Fitting a minibinder to a stress responsive protein from Bacteroidota

The surface covered by the binder was a mostly helical stretch of the target, together with a few neighboring strand residues. It mixed hydrophobic side chains with charged and polar ones. The target was a stress responsive protein from Bacteroidota, possibly a single domain of it, and the binder was a 78-residue helical miniprotein. Every structure and binding outcome here is a computed prediction, with no affinity measurement behind it.

Target sequence: MIKHVVMFKLITFESRAEKQKILLEIKTRLEKLPTLISEIKNFEVGINFFDSATASDMVLISDFETNDALNQYRIHPEHVKFVDFFSTYKADGTVVDYEY

Starting binder: QSEEQIRIVAAALARVLRRARQRNVLPPAIMEAFERQFRRLRRRLRRVRRMGRRSRERLYEEMMELYQELMRAAGFDA

Predicted complex (target, then binder):
């Protein structure tokens, strides 16, 4: 099994309300992917509730059977479509992929 | 790897390259290097029906490696 963990931070927004709107839109789009991409086994999206200088804004925690399944997810047209949208708002991010 | 799988990763590369350029997220020389590498792989893809199994596997692996490098460099991992 493969765990795919992504933590990311969005660009600066003019208002807290606009940032929250975009966080919810990203979460909604991500949560549709398990219904579209059969390689996804588990998929959890969290929005950070405590702001600090070192905090990220969101986390994705996901599971795949194999590294090949994770690669099929990365190139999947629906994932690429999400990346198109997401790239407008992403400022920073980190990824951990590990086998368990 | 099937011809279909190679074409899927090539389509993903093309779309992400276009977005990375549009977003201007990479230094020009780095962006041009990614685009040049993709063009070389696309030329090999034109011959995919004449390839043996090992040649198709190498092409797929090179395209996947380029895709992963691009996604990381552009900050588009999700």
């Amino acid at each position: 099994m493969i765990k795919h963990v992504v933590m990311f931070k969005l660009i600066t927004f003019e208002s807290r309300a606009e940032k929250q709107k975009i966080l919810l839109e990203i979460k909604t789009r991500l949560e549709k992917l398990p219904t579209l991409i059969s390689e996804i086994k588990n998929f959890e999206v969290g929005i950070n509730f405590f702001d600090s200088a070192t905090a990220s804004d969101m986390v994705l925690i996901s599971d795949f059977e194999t590294n090949d399944a994770l690669n099929q997810y990365r190139i999947h047209p629906e994932h690429v479509k999400f990346v198109d949208f997401f790239s407008t708002y992403k400022a920073d991010g980190t990824v951990v992929d590990y086998e368990y | 790897q099937s011809e279909e799988q190679i074409r899927i990763v090539a389509a993903a590369l093309a779309r992400v390259l276009r977005r990375a350029r549009q977003r201007n997220v990479l230094p020009p020389a780095i962006m041009e290097a990614f685009e040049r590498q993709f063009r070389r792989l696309r030329r090999r893809l034109r011959r995919v029906r004449r390839m043996g199994r090992r040649s198709r596997e190498r092409l797929y692996e090179e395209m996947m490696e380029l895709y992963q490098e691009l996604m990381r460099a552009a900050g588009f991992d999700a």

The binder met the target with its first helix, its third helix and its C-terminal tail. At each step, a script made one substitution in the template, meaning the best design so far, and the result was compared with that template.

V9→F, in the first helix, was likely to be highly detrimental to binding. The valine had rested against the target's I75, and with phenylalanine there, no reliable bound arrangement emerged. Both residues are hydrophobic, so the ring's bulk was the probable obstacle.

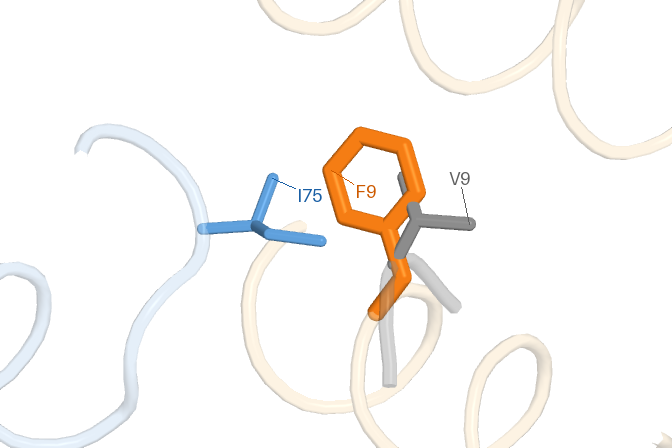
V9→F near target I75, with the old side chain in gray, the new one in orange and target residues in blue. Throughout, dashed lines are the polar contacts of just the one model drawn; a bond that most other predictions lack is treated as absent in the text.

The next step tried F76→R in the tail, and predicted binding dropped steeply. The phenylalanine had lain against the target's V83 and S87, whereas the arginine variant could not be placed with confidence. A flexible, charged side chain was presumably a poor cover for the valine.

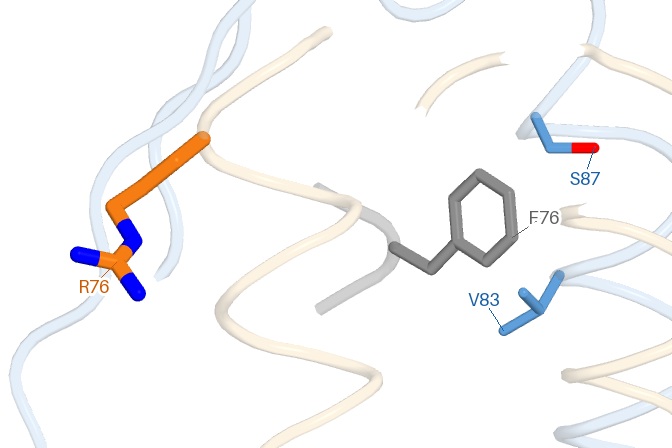
F76→R near target V83 and S87, with the variant laid onto the earlier design's pose.

The computed outcome of A12→I, in the first helix, was a loss. Isoleucine kept the alanine's contact with target I75 and also reached V80, but the binder's I8 and V9 came away from I75, and its R15 from target K81. The larger side chain seemed to prop the helix off the surface.

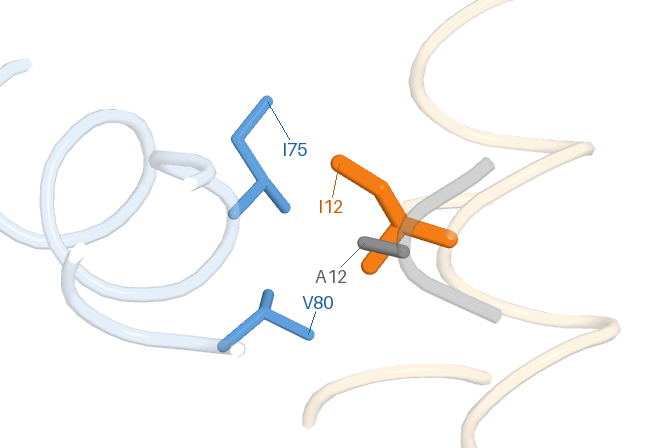
A12→I beside target I75 and V80.

Against the target, V9→R made for a much worse predicted binder. The valine's contact with target I75 gave way to a complex too uncertain to interpret. With both an aromatic and a charged replacement faring badly, this position appeared to need something compact and nonpolar.

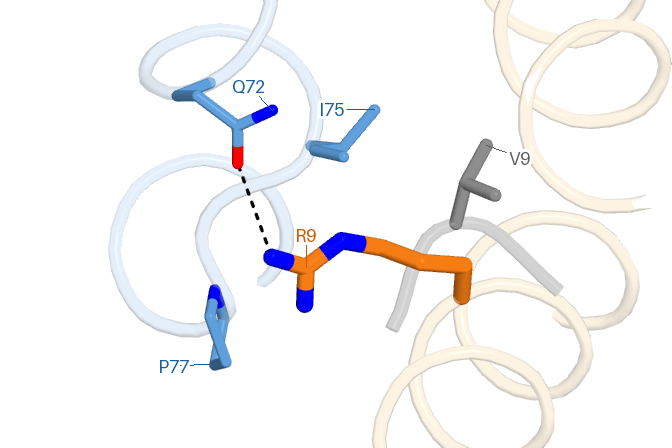
V9→R near target Q72, I75 and P77.

With G75→M in its tail, the binder was expected to track the template closely. The backbone hydrogen bond to target K90 survived, and the methionine touched target D92. The binder's D77 gained its own backbone bond to K90, while its R23 stopped leaning on target S87. There was evidently room for a side chain, but this one brought no net benefit.

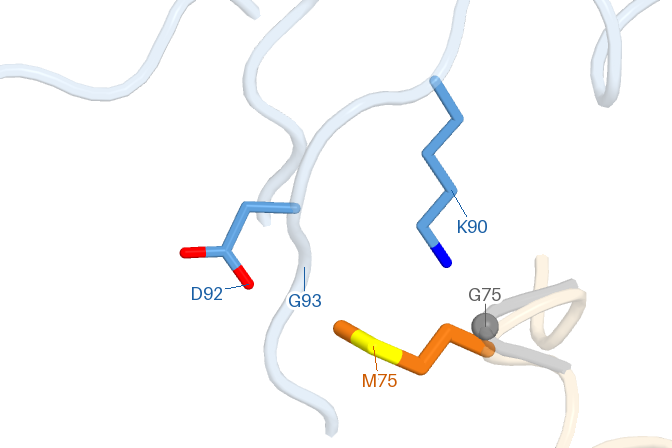
G75→M beside target K90, D92 and G93.

What M64→I did, basically, was leave modelled binding as it was. In the third helix, isoleucine sat against target N71 and I75 just as methionine had, suggesting that one medium-sized hydrophobic residue could stand in for the other. The binder's R23 lost its packing on target S87, and its D77 drew near the like-charged target D97, at no apparent overall cost.

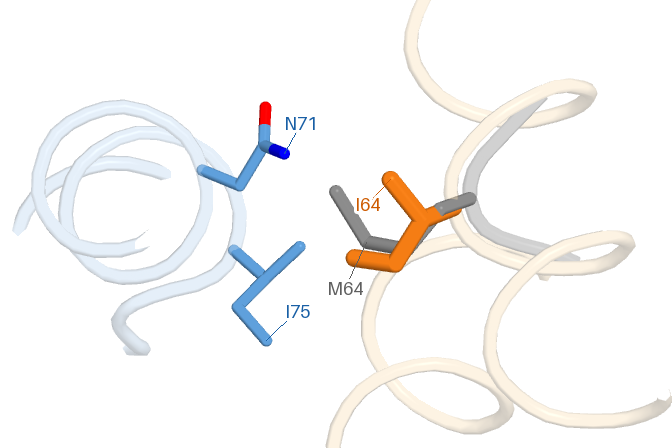
M64→I beside target N71 and I75.

G75→D was likely, relative to the template, to be beneficial for binding. The aspartate kept the backbone hydrogen bond to target K90 and added a salt bridge to that lysine, although it also sat near the negative target D92. The binder's D77 and R23 changed contacts as they had with methionine, which pointed to the salt bridge as the source of the gain. This design became the template.

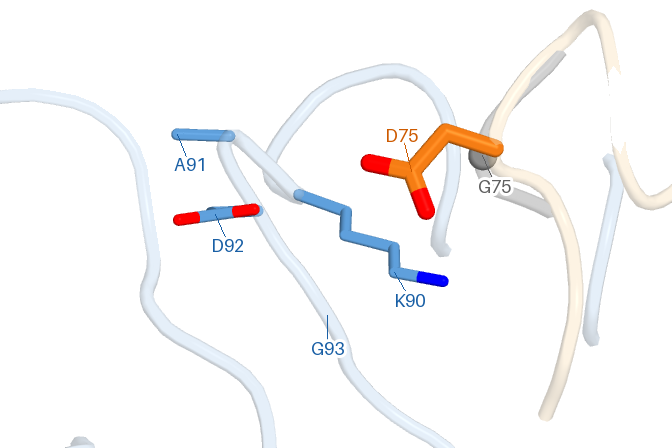
G75→D beside target K90, A91, D92 and G93.

The following step tried F76→I, and binding fell in the model. Isoleucine still touched target V83 but missed S87, and the binder's M71 lost hold of V83. New contacts from binder R23 to target S87 and binder D77 to target R74 did not compensate. Hydrophobicity alone seemed insufficient without the ring's reach.

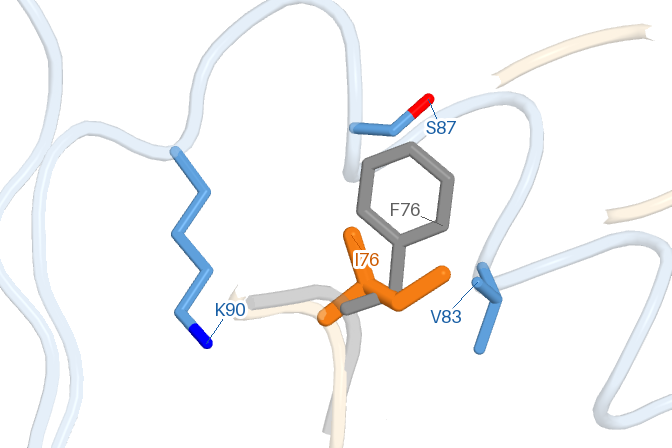
F76→I near target V83, S87 and K90.

The predicted outcome of R15→Y, in the first helix, was a large loss. Arginine had lain along target V80 and K81 and formed a salt bridge with D84. Tyrosine kept V80 and met D84 through packing and a hydrogen bond, but it had no charge to offer. The binder's R19 also lost its hydrogen bonds to target D84, S87 and T88, though R23 gained one to S87. The salt bridge may have been holding this whole stretch in position.

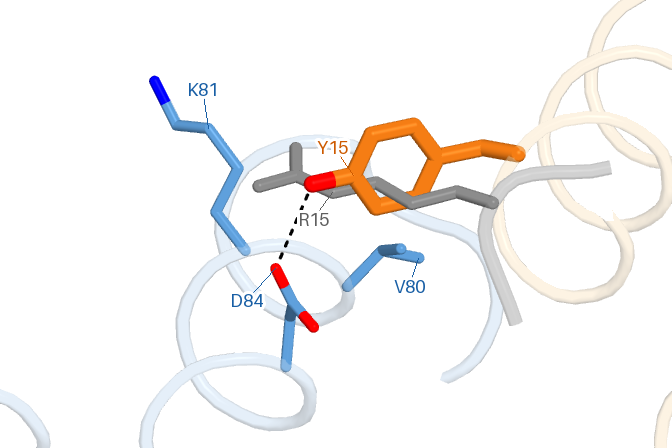
R15→Y beside target V80, K81 and D84.

F76→E made for a far worse binder, according to the prediction. Glutamate touched target V83 but not S87. Amid several rearrangements, the binder's R19 lost hydrogen bonds to target D84 and T88, and its A78 shifted from target F86 to F8. Either charge at position 76 had now fared worse than isoleucine, consistent with a site that favored a broad nonpolar group.

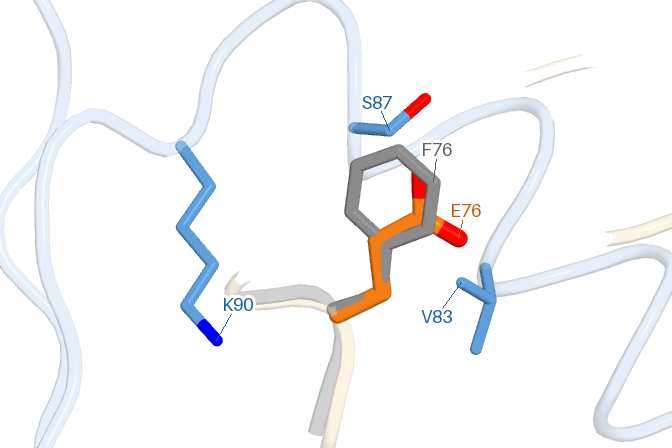
F76→E near target V83, S87 and K90.

As long as M64→F was included, the binder was expected to underperform the template. The ring contacted target N71 and I75, as methionine had, but the hydrogen bond between binder Q68 and target N71 disappeared. A rigid ring may have crowded a spot that accommodated methionine or isoleucine.

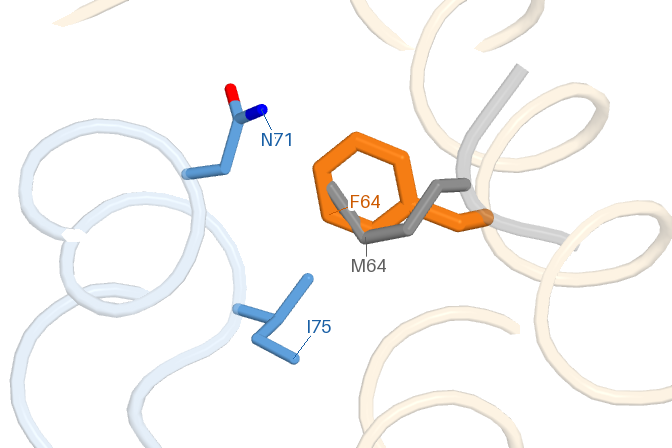
M64→F beside target N71 and I75.

What M64→K did was sharply reduce predicted binding. Lysine left target N71 and I75 for a salt bridge with the target's D68. The binder's I8 and A12 also lost I75, and its R19 lost a hydrogen bond to target T88. Even with another salt bridge, from binder D77 to target R74, the charge pairs apparently could not replace the hydrophobic cluster around I75.

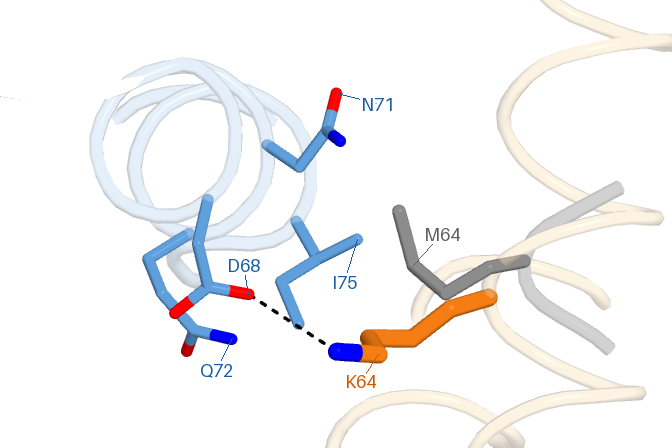
M64→K near target D68, N71, Q72 and I75.

A78→Y, at the binder's last residue, was likely to be detrimental to binding. The backbone hydrogen bonds to target H4, Y73 and H79 remained, and the tyrosine kept F86 while trading F82 for F8, V83 and K90. However, binder D77 lost its bond to target K90 and moved near R74 and the like-charged D97, while binder R19 let go of target S87 and T88. Fitting the ring in probably displaced the tail.

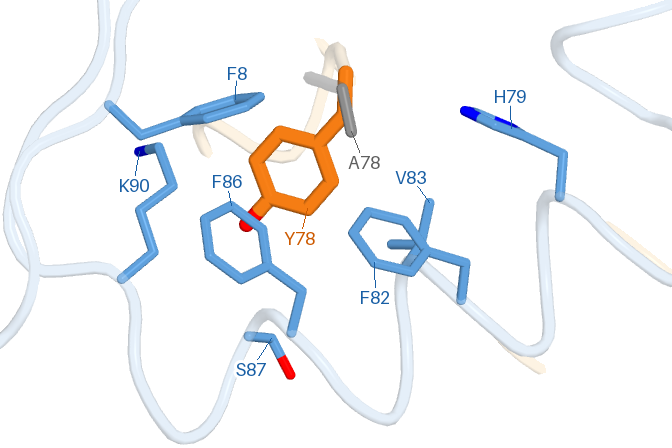
A78→Y among target F8, H79, F82, V83, F86, S87 and K90.

Another step tried R23→A, in the first helix, and modelled binding held steady. Arginine had hydrogen-bonded to the backbone of target S87 and rested on T88, while alanine made no lasting contact. Those interactions seemed to be worth little, perhaps because a long, flexible side chain is costly to hold in place.

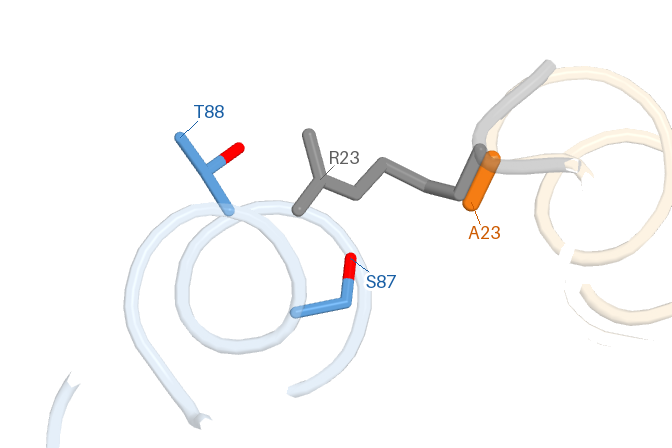
R23→A near target S87 and T88.

The computed outcome of A12→F was a severe loss. Where alanine had fitted against target I75, phenylalanine left the binder without a dependable docked position. Isoleucine had hurt and the larger ring hurt more, which suggested very little space between helix and target here.

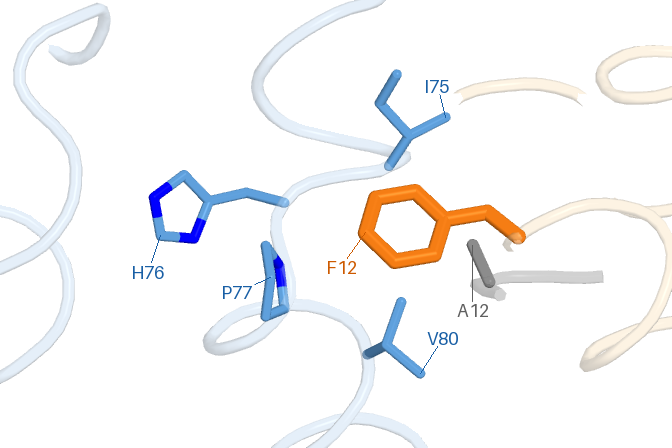
A12→F near target I75, H76, P77 and V80.

Against the target, Q68→D in the third helix made for an essentially unchanged binder in the model. A hydrogen bond to target N71 was exchanged for a salt bridge to R74, and binder A78 shifted from target F86 to F8. It looked like an even trade of polar partners, and the template kept its glutamine.

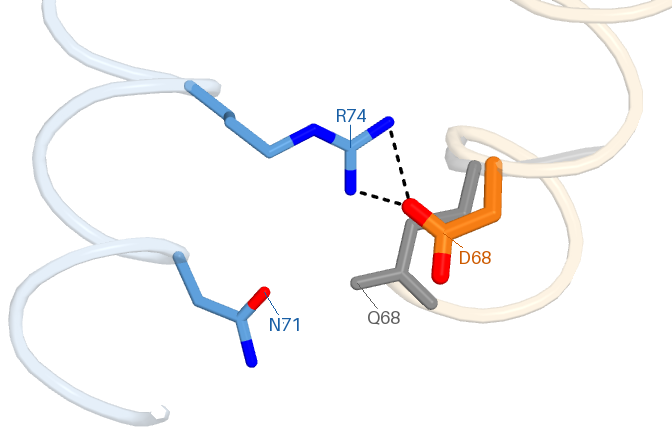
Q68→D beside target N71 and R74.

With D75→E, the binder was predicted to fall behind the template. Glutamate kept the backbone bond to target K90 and stayed near the like-charged D92, but the salt bridge was gone. So were the hydrogen bonds from binder D77 to target K90 and binder R19 to target T88. One extra methylene apparently put the same charge in the wrong place.

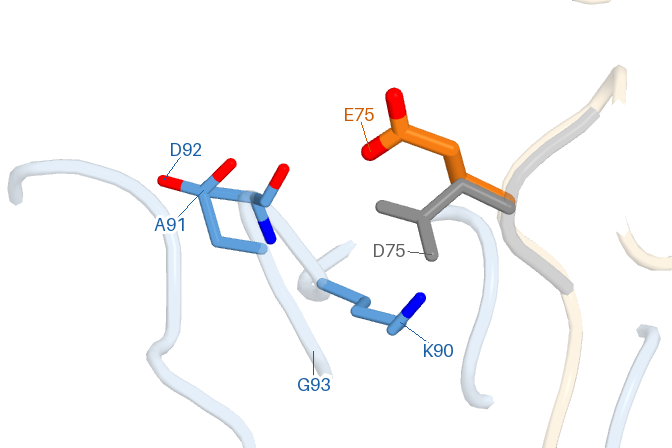
D75→E beside target K90, A91, D92 and G93.

What Y67→F did, basically, was boost predicted binding. This third-helix ring still lay against target R74 and I75, but without the hydroxyl it lost its hydrogen bond to the R74 backbone. The contacts alone did not explain the gain, though a partly buried hydroxyl can cost more in lost hydration than its bond returns. The substitution joined G75→D in the template.

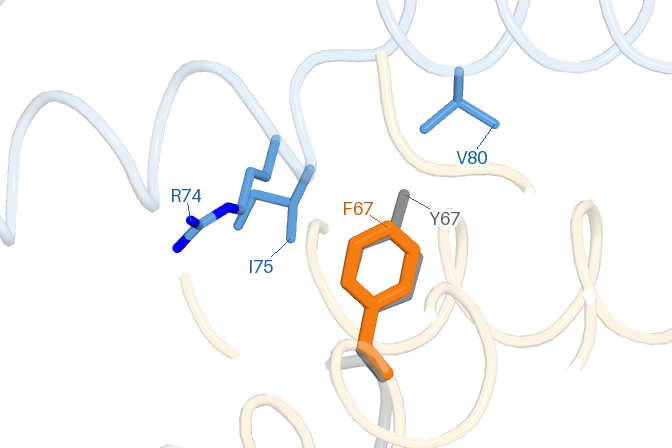
Y67→F beside target R74, I75 and V80.

R23→L was likely, relative to the template, to be beneficial for binding. Leucine gave up the arginine's hydrogen bond to the target S87 backbone and its contact with T88, and settled against S87 instead. Since simply trimming the arginine to alanine had been neutral on the previous template, the benefit plausibly came from leucine's own nonpolar contact. This substitution was carried forward too.

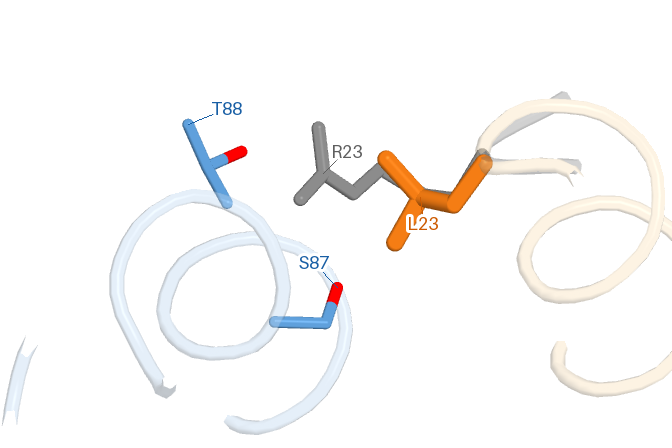
R23→L beside target S87 and T88.

The best design overall combined R23→L, Y67→F and G75→D. It had a confidently modelled interface and was predicted to bind far better than the starting design.

Final binder: QSEEQIRIVAAALARVLRRARQLNVLPPAIMEAFERQFRRLRRRLRRVRRMGRRSRERLYEEMMELFQELMRAADFDA

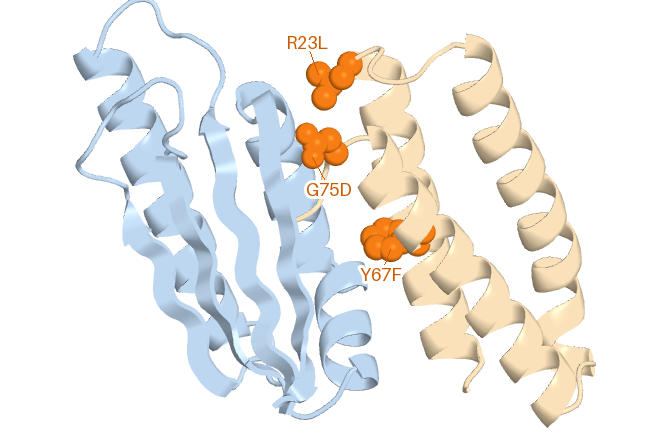
The final complex, with the target in pale blue, the binder in pale orange and the side chains that differ from the start as orange spheres.

For this target, the predictions favored a snug hydrophobic cluster around its I75, made from the binder's I8, V9, A12, M64 and F67. That meant small nonpolar residues at 9 and 12, methionine or isoleucine at 64, and phenylalanine over tyrosine at 67. Farther along, they favored arginine at binder position 15 to pair with target D84, with R19 bonding to target D84, S87 and T88, and leucine at 23 against S87. Binder position 68 accepted either glutamine or aspartate.

In the tail, the predictions favored aspartate at 75 to pair with target K90, phenylalanine at 76 across target V83 and S87, and a small terminal alanine whose backbone bonded to target H4, Y73 and H79. They argued against added bulk at binder positions 9, 12 and 78, a ring at 64, charge at 9, 64 or 76, and the longer glutamate at 75. A new contact was seldom worth having if it cost neighboring residues theirs.